# Reading a minibinder's interface with peptide deformylase

A phenylalanine projects from a β-strand of the target, peptide deformylase from Candidatus Vidania fulgoroideae, and an 86-residue minibinder gathers side chains around its ring. Every structure here is computed, and each effect on binding comes from calculation rather than experiment.

Target sequence: MLLFFYLSSMKIFFPDKLLFKKSKKVKNYKKINNILRIMKKEIKNYKEYVAISSVQIGYLKRIFIVKNILNKKYYTFINPKILWKSKIKKYSYEGCISIPNFYNKILRNREILLETYCEKKIYHKFFFKNFFSFCVQHEIDHLNGKLINMV

Starting binder: MNLKEVLKVLSEDEEIVKEAKEFGQDPPIFALSKLVEKLGKKSEEAKKAFDKIFDAVLKKKDEKDSDEITKEELIEIAKKVIEESQ

Co-folded model of the target and the binder:
């Protein structure tokens, strides 16, 4: 029974080699809706995790989403690029869907400036502080083939 | 362009302030991001001005001991960038 449920999941777990590969930029925004649907499905019921990268469900595309628990909205980040990082850093206590029961204390930039596109191919710039800064850095590490157990 | 008044209004808009707080953003900076979404797509000149405003915000953050940019500081930055672009 439990093994059968695992076979129906799209999630990729450490040490699957896909997790260490660099994801490619999205060029065709009309073909990612299925990827986004699967990502939302896989993160929907996790209380501890607010974000997922597409590589964690087997798609090597530069996409991650963030779930806002308070307003129930999903924010989509496509082809994200960190433009600036604060010199001030803080410790972040992080888990990873792809490494069950593993947590690590990681030094992250307290603030970042991110440029990105949403699923409608609309350009955005965001300053993220504290928790969301750490979250975004975590997800971009996934897009670059880096996991929290390699820090 | 009357960017000063638009930023002030958007920074005080209840839905923008609520969304900014839920997303971990400062309301004045989040209002600027909303302007990039609405105006930068339509005009290359506007996009260049917004890029310069963001660059000036970064310089200000590097000069301060604080990560926060006040509404007044953002408005002054935007005013200078627009004046220098004319």
């Amino acid at each position: 029974m439990l093994l059968f449920f695992y076979l129906s999941s799209m999630k990729i777990f450490f040490p699957d080699k896909l997790l260490f590969k660099k994801s490619k930029k999205v060029k065709n925004y009309k073909k990612i809706n299925n990827i986004l649907r699967i990502m939302k499905k896989e993160i929907k019921n996790y209380k501890e995790y607010v974000a997922i990268s597409s590589v964690q469900i087997g798609y090597l595309k530069r996409i991650f989403i963030v779930k806002n628990i308070l307003n129930k909205k999903y924010y989509t980040f496509i082809n994200p690029k960190i433009l600036w990082k604060s010199k001030i850093k803080k410790y972040s206590y992080e888990g990873c869907i792809s490494i069950p029961n593993f947590y690590n204390k990681i030094l992250r930039n307290r603030e970042i400036l991110l440029e990105t596109y949403c699923e409608k191919k609309i350009y955005h710039k965001f300053f993220f502080k504290n928790f969301f800064s750490f979250c975004v850095q975590h997800e971009i590490d996934h897009l670059n083939g880096k996991l929290i157990n390699m820090v | 362009m009357n960017l000063k008044e638009v930023l002030k209004v958007l920074s005080e808009d209840e839905e923008i302030v609520k969304e900014a707080k839920e997303f971990g953003q400062d309301p004045p900076i989040f209002a600027l991001s909303k302007l990039v979404e609405k105006l930068g797509k339509k005009s290359e000149e506007a996009k260049k001005a917004f890029d310069k405003i963001f660059d000036a915000v970064l310089k200000k953050k590097d000069e301060k001991d604080s990560d926060e940019i006040t509404k007044e500081e953002l408005i002054e930055i935007a005013k200078k960038v627009i004046e220098e672009s004319q």

That ring is the target's Phe127. Binder helices 3 and 4 meet its strand, while helix 2 reaches toward the target's Tyr75. Each mutant is built on and compared with the reference, the best design up to that point.

## I29F

Binder Ile29, in helix 3, rests against target Phe127. With I29F in place, the binder is predicted to outbind the starting design, and it becomes the reference. Phe29 keeps the same partner, probably offering it a broader aromatic surface. Elsewhere, binder Asp62 gains a hydrogen bond to target Trp84.

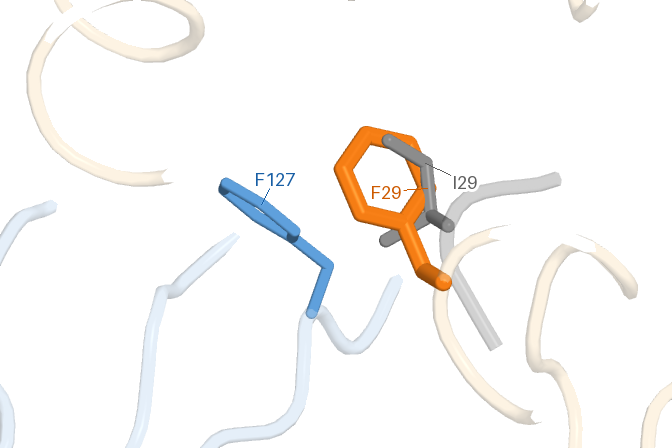
I29F beside target Phe127, with the old side chain gray, the new one orange and target residues blue. Throughout, dashed lines are the polar contacts of just the one model drawn; only those that persist from model to model count as bonds in the text.

## F23M

Binder Phe23, in helix 2, lies among target Tyr75, Phe77, Phe126 and Phe128. Following F23M, the binder is predicted to bind more strongly, so the mutation is kept. Met23 touches only Tyr75 and Phe126. Losing partners does not explain the gain, though a flexible chain may settle among these rings more easily.

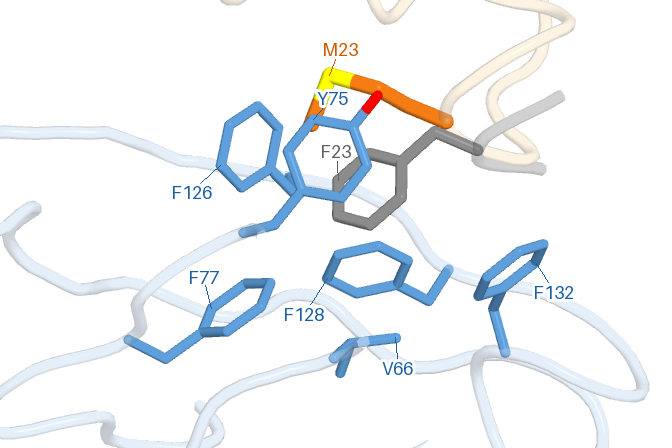
F23M with target Val66, Tyr75, Phe77, Phe126, Phe128 and Phe132.

## K61L

Binder Lys61, in helix 4, leans on target Trp84 and Phe127 and forms a salt bridge with Glu111. K61L is expected to leave the binder far less able to bind, and is dropped. The mutant cannot be placed reliably on the target. Lysine likely suits this spot because its hydrocarbon stem covers rings while its tip pairs with an acid, which leucine cannot do.

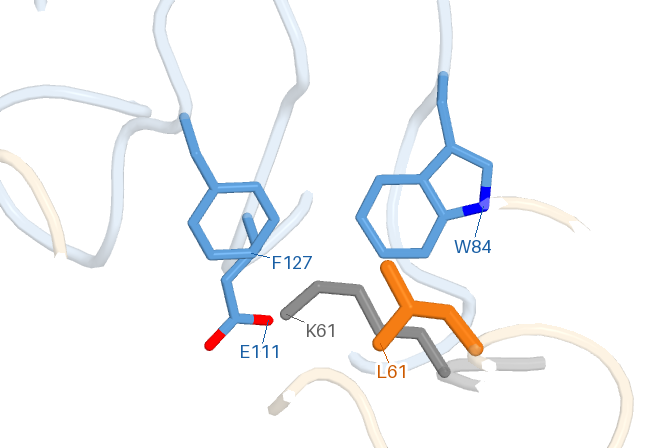
K61L with target Trp84, Glu111 and Phe127.

## L58A

Binder Leu58, in helix 4, contacts target Trp84, Leu113 and Phe127. With L58A in place, the modelled binder underperforms the reference, which stands. Ala58 no longer reaches Leu113, and binder Ser33 and Val36 lose packing against the strand. In this setting, the small side chain may leave the interface less well seated.

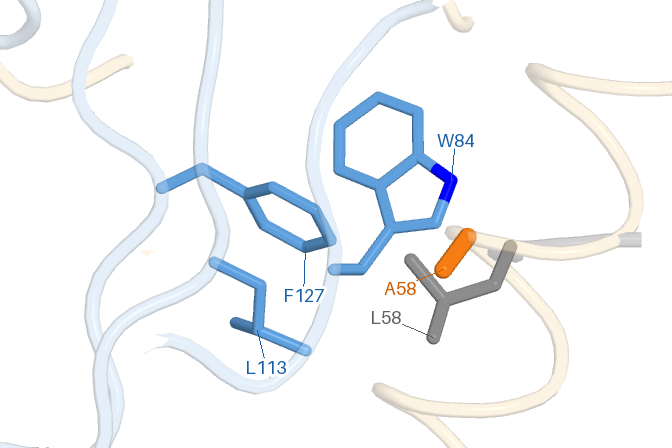
L58A with target Trp84, Leu113 and Phe127.

## E37T and D65P

Binder Glu37, in helix 3, lies against target Ile122 and His124, while loop residue Asp65 grazes target Ile88. Following both mutations, predicted binding is stronger, and both carry forward. Thr37 hydrogen-bonds to His124, and Pro65 makes no lasting contact here. A short hydroxyl side chain may suit the strand and proline may stiffen the loop, but their contributions cannot be separated.

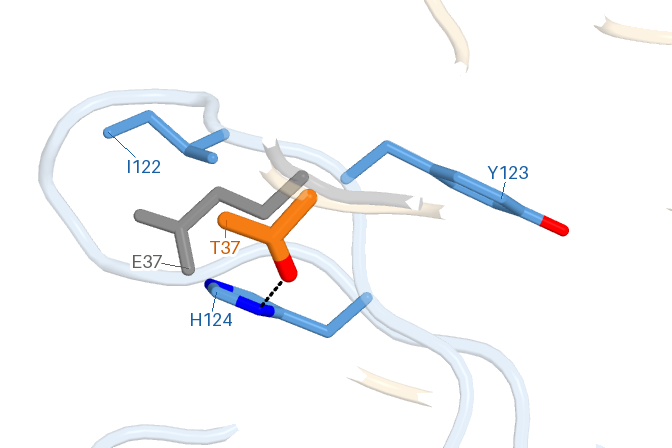
E37T with target Ile122, Tyr123 and His124.

## K4L

Binder Lys4, in helix 1, has no regular partner on the target. K4L is expected to leave the binder about as able to bind, so the reference stays. Leu4 also sits clear of the interface, which probably explains the indifference.

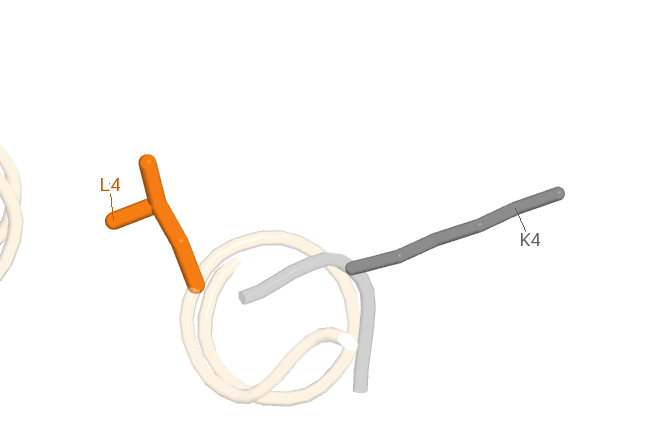
K4L, with the old binder laid onto the new pose and no target residue near enough to draw.

## E22N and F30V

Binder Glu22, in helix 2, makes a backbone hydrogen bond to target Asn68, and Phe30, in helix 3, rests on target Phe126. With E22N and F30V in place, the binder is predicted to fall far short of the reference, and neither is kept. No dependable bound structure emerges. Both side chains shrink, so lost reach at either could be responsible.

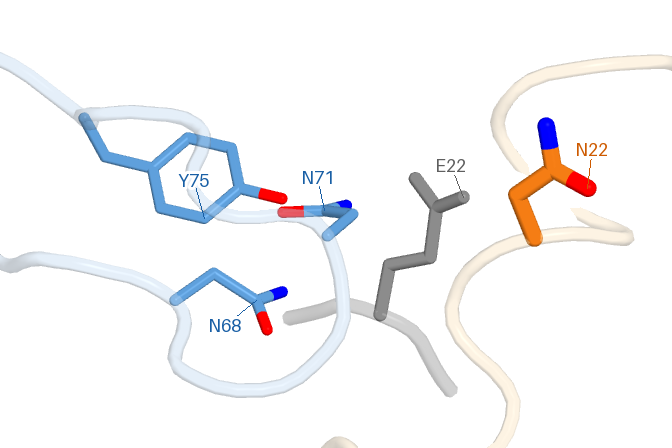
E22N near target Asn68, Asn71 and Tyr75, with the mutant laid onto the earlier design's pose.

## L58A and S66E

Binder Leu58 still contacts target Trp84, Leu113 and Phe127, and loop residue Ser66 hydrogen-bonds to target Glu111. Following L58A and S66E, computed binding is stronger, and this mutant becomes the reference.

Ala58 again gives up Leu113, while Glu66 lies against target Ile88. Binder Met23 reaches target Phe128, and binder Thr37 and Lys47 engage target Tyr123. Since L58A alone lowered predicted binding in an earlier reference, its effect seems to depend on context, perhaps on how the whole binder settles.

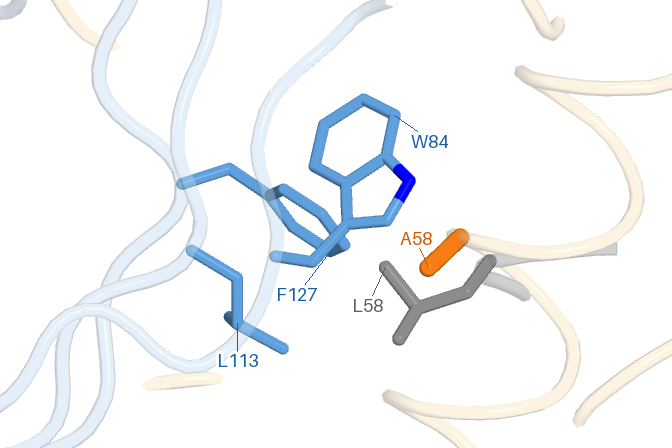
L58A with target Trp84, Leu113 and Phe127.

## G40S

Binder Gly40, in helix 3, makes no consistent target contact. G40S is expected to leave binding much as it is, and is not adopted. Ser40 only brushes target Tyr123, probably too lightly to matter.

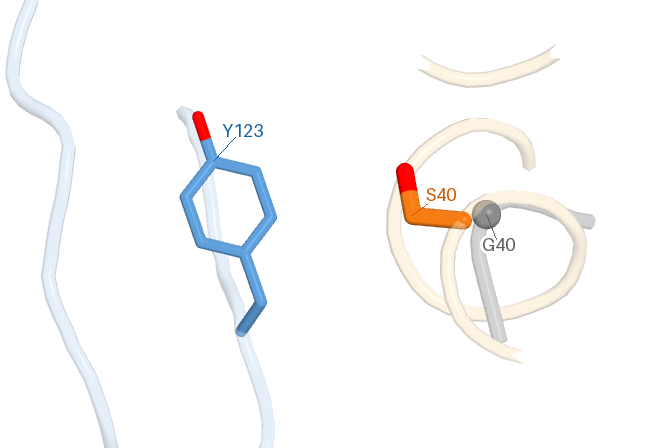
G40S beside target Tyr123.

## I16V and F30G

Binder Ile16, in helix 2, lies away from the target, whereas Phe30 covers target Phe126. With I16V and F30G in place, the binder is predicted to underperform the reference, and both are discarded. Neither new residue holds a target contact. Losing the ring is the likelier cause, and glycine can also destabilize a helix, but I16V is not ruled out.

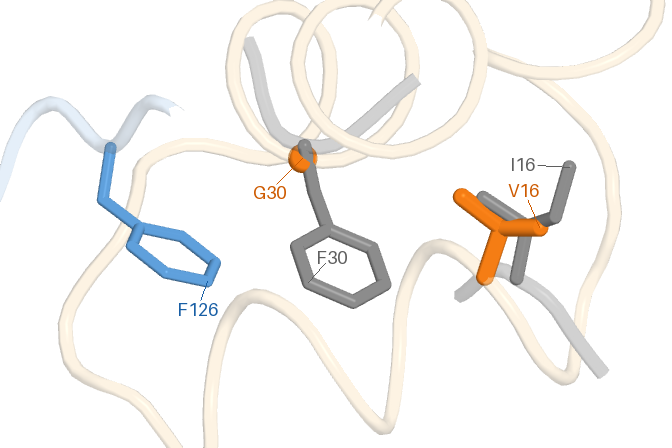
F30G and I16V, with target Phe126.

## K41Q

Binder Lys41, in helix 3, skims target Ile122. Following K41Q, predicted binding is about as strong as before, and the reference is unchanged. Gln41 sits more closely against Ile122, but this peripheral contact seems to add little.

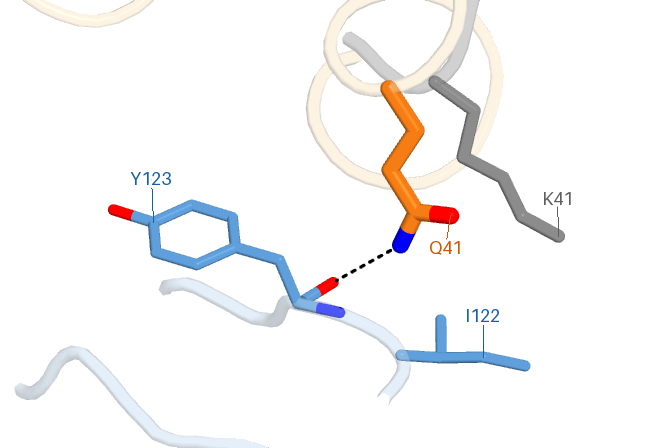
K41Q with target Ile122 and Tyr123.

## E12K and G40S

Neither binder Glu12, in a loop, nor Gly40 holds a steady contact with the target. The pair is expected to leave the binder far less able to bind, and is rejected. Lys12 stays off the target, Ser40 brushes Tyr123, and binder Ala58 loses target Phe127. Because G40S alone changed little, the charge reversal is implicated, alone or in combination, though direct contacts do not explain why.

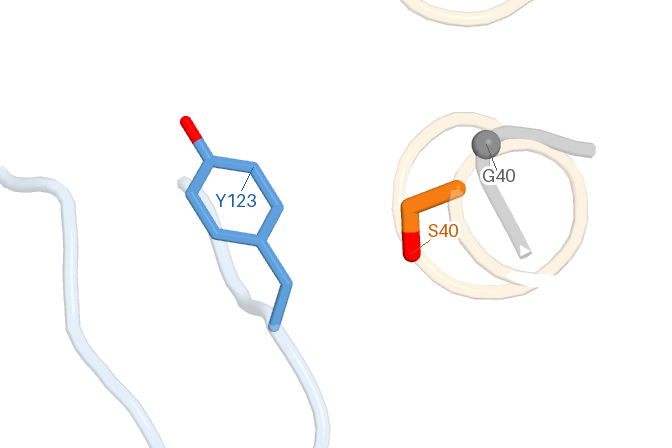
G40S beside target Tyr123.

## N2T and A78V

Binder Asn2, in the opening loop, and Ala78, in helix 5, both lie outside the interface. With N2T and A78V in place, the modelled binder roughly matches the reference, which is retained. The replacements also stay clear of the target and are presumably accommodated by the fold.

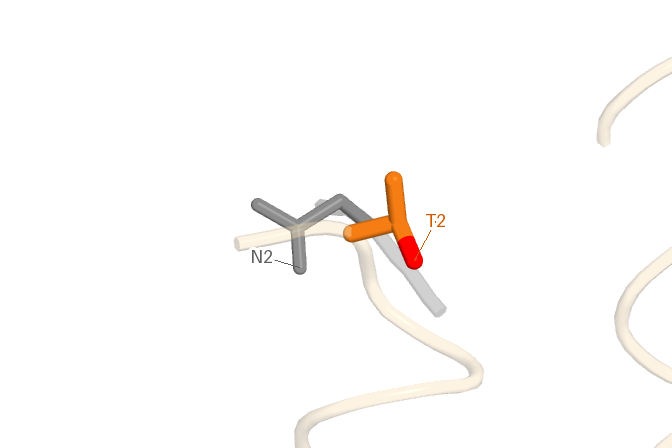
N2T, with no target residue near enough to draw.

## G24Y and D26E

In the loop after helix 2, binder Gly24 grazes target Lys129 and Phe132, and Asp26 forms a salt bridge with Lys129. Following G24Y and D26E, predicted binding is far weaker, so neither is kept.

Tyr24 reaches target Phe131 and Phe132, and Glu26 preserves the bridge. However, binder Phe54 and Ala58 lose target Phe127, and binder Lys61 and Glu68 approach like charges. Extra bulk in the loop may displace the binder from its central contacts.

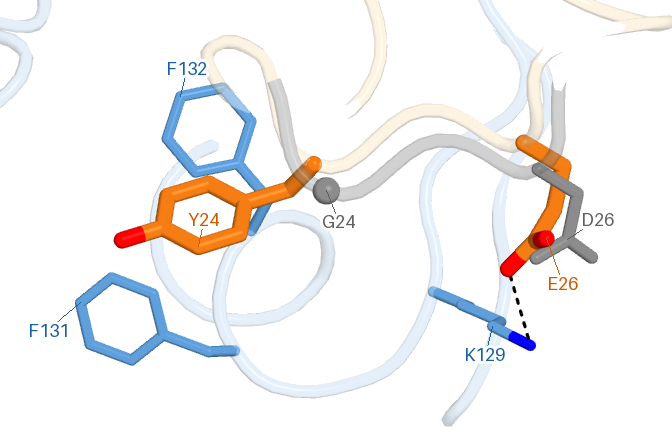
G24Y and D26E with target Lys129, Phe131 and Phe132.

## D26E and P65S

Binder Asp26 pairs with target Lys129. In the current reference, binder Pro65 rests on target Ile88 and hydrogen-bonds through its backbone to target Arg110. D26E with P65S is expected to leave the binder far less able to bind, and the reference stands.

Glu26 retains the bridge, but Ser65 hardly reaches Ile88 and lacks the Arg110 bond. A looser loop could be the cause, although D26E also appears in the previous mutant and remains a suspect.

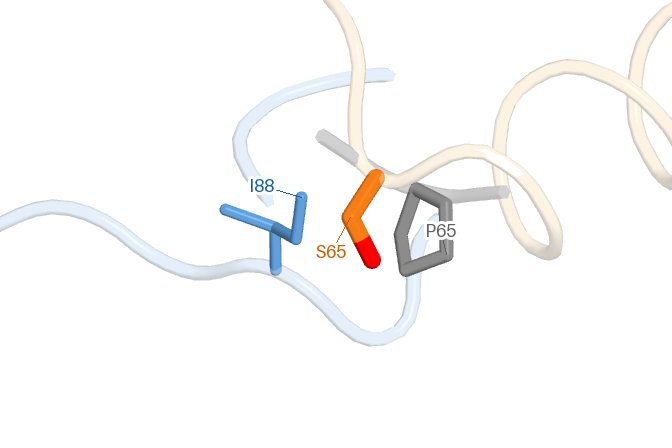
P65S beside target Ile88.

## Q25Y and D62W

Binder Gln25, in a loop, hydrogen-bonds to the backbone of target Phe127 and touches Phe128. Binder Asp62, in helix 4, hydrogen-bonds to target Trp84 and contacts Lys87. With Q25Y and D62W in place, the binder is predicted to trail the reference by a wide margin, and both are dropped. Its position on the target becomes uncertain. Either large ring could crowd the interface while removing a hydrogen bond.

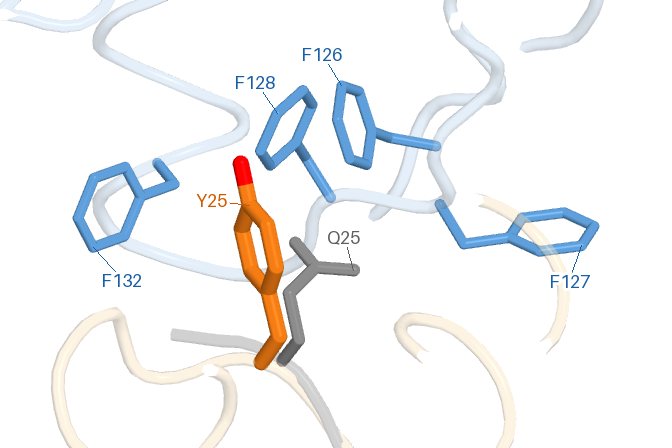
Q25Y near target Phe126, Phe127, Phe128 and Phe132, with the mutant laid onto the earlier design's pose.

## E66K

Binder Glu66 lies against target Ile88. Following E66K, computed binding is about as strong as before, so glutamate stays. Lys66 makes only glancing contact, suggesting that neither the negative charge nor close packing here is essential.

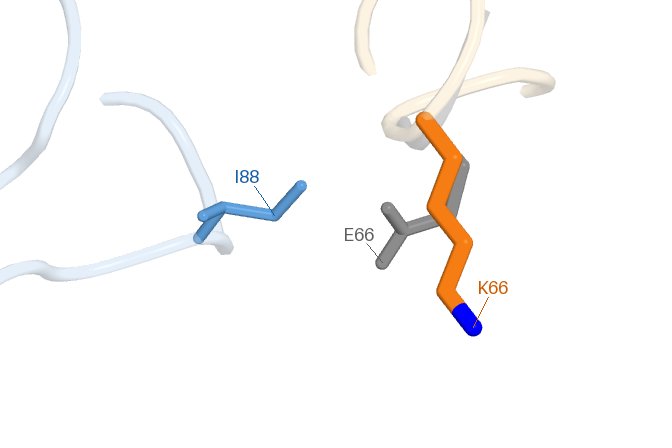
E66K beside target Ile88.

## E68D

Binder Glu68, in the same loop, just reaches target Lys129. E68D is expected to leave the binder about equally able to bind, and is not adopted. Asp68 keeps the charge and the faint contact, so probably little changes.

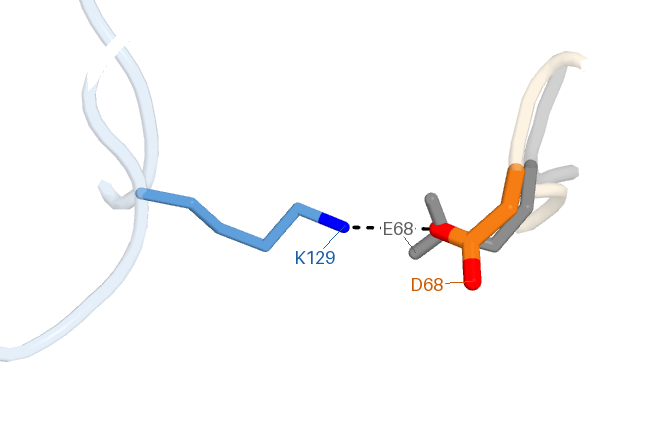
E68D beside target Lys129.

## E22M and K47E

Binder Glu22 hydrogen-bonds to target Asn71 and, through a backbone bond, to Asn68. Binder Lys47, in helix 4, rests on target Tyr123. With E22M and K47E in place, the binder is predicted to fall well below the reference, and both are discarded.

Met22 keeps the Asn68 bond but merely packs against Asn71, and Glu47 leaves Tyr123. Binder Gln25 and Ala58 also lose their hold on target Phe127. Either the lost polar contact or the charge reversal could shift the binder.

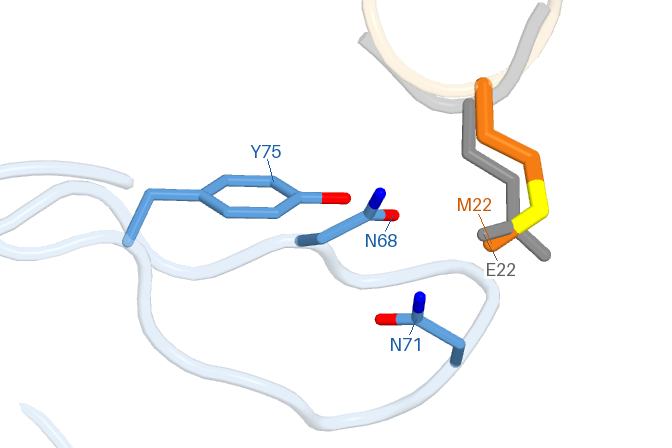
E22M with target Asn68, Asn71 and Tyr75.

## The final design

The best design is the one reached with L58A and S66E, and it also carries I29F, F23M, E37T and D65P. It is predicted to bind far more strongly than the starting binder, with a confidently modelled interface.

Final binder: MNLKEVLKVLSEDEEIVKEAKEMGQDPPFFALSKLVTKLGKKSEEAKKAFDKIFDAVAKKKDEKPEDEITKEELIEIAKKVIEESQ

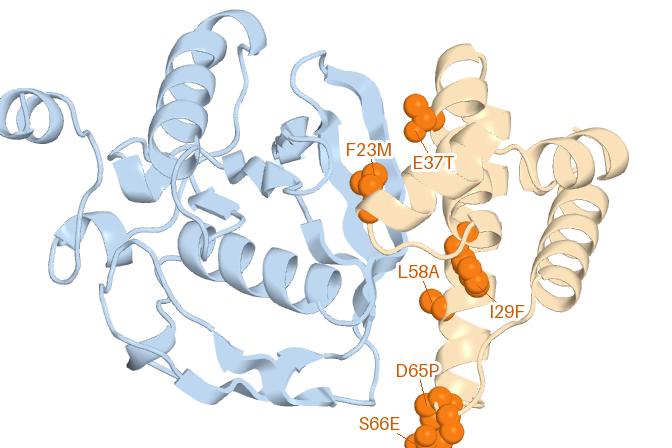
The final complex, with the target pale blue, the binder pale orange and side chains that differ from the start as orange spheres.

## What this target wants

The predictions favor hydrophobic cover over the target's aromatic residues. Binder Phe29, Phe54, Val57 and Ala58 surround target Phe127, while binder Phe30 and a flexible Met23 meet target Phe126. Whether position 58 does better with leucine or alanine seems to depend on the rest of the binder.

The clearest single requirement is binder Lys61, which combines packing on target Trp84 and Phe127 with a salt bridge to Glu111. Binder Asp26 and Asp51 complement target Lys129 and Lys125, and binder Gln25, Ser33 and Thr37 hydrogen-bond to the strand's backbone. The favored design also keeps Glu22, Lys47, Asp62 and Pro65 at its margins, though none is tested alone.

The predictions argue against leucine at binder position 61. With less certainty, since the evidence comes from paired mutations, they disfavor shrinking Phe30, lengthening Asp26, placing large rings at 24, 25 or 62, and reversing the charge at 12 or 47. Binder positions 2, 4, 40, 41, 66, 68 and 78 tolerate the swaps tried in them, and extra contacts at the rim bring no predicted gain on their own.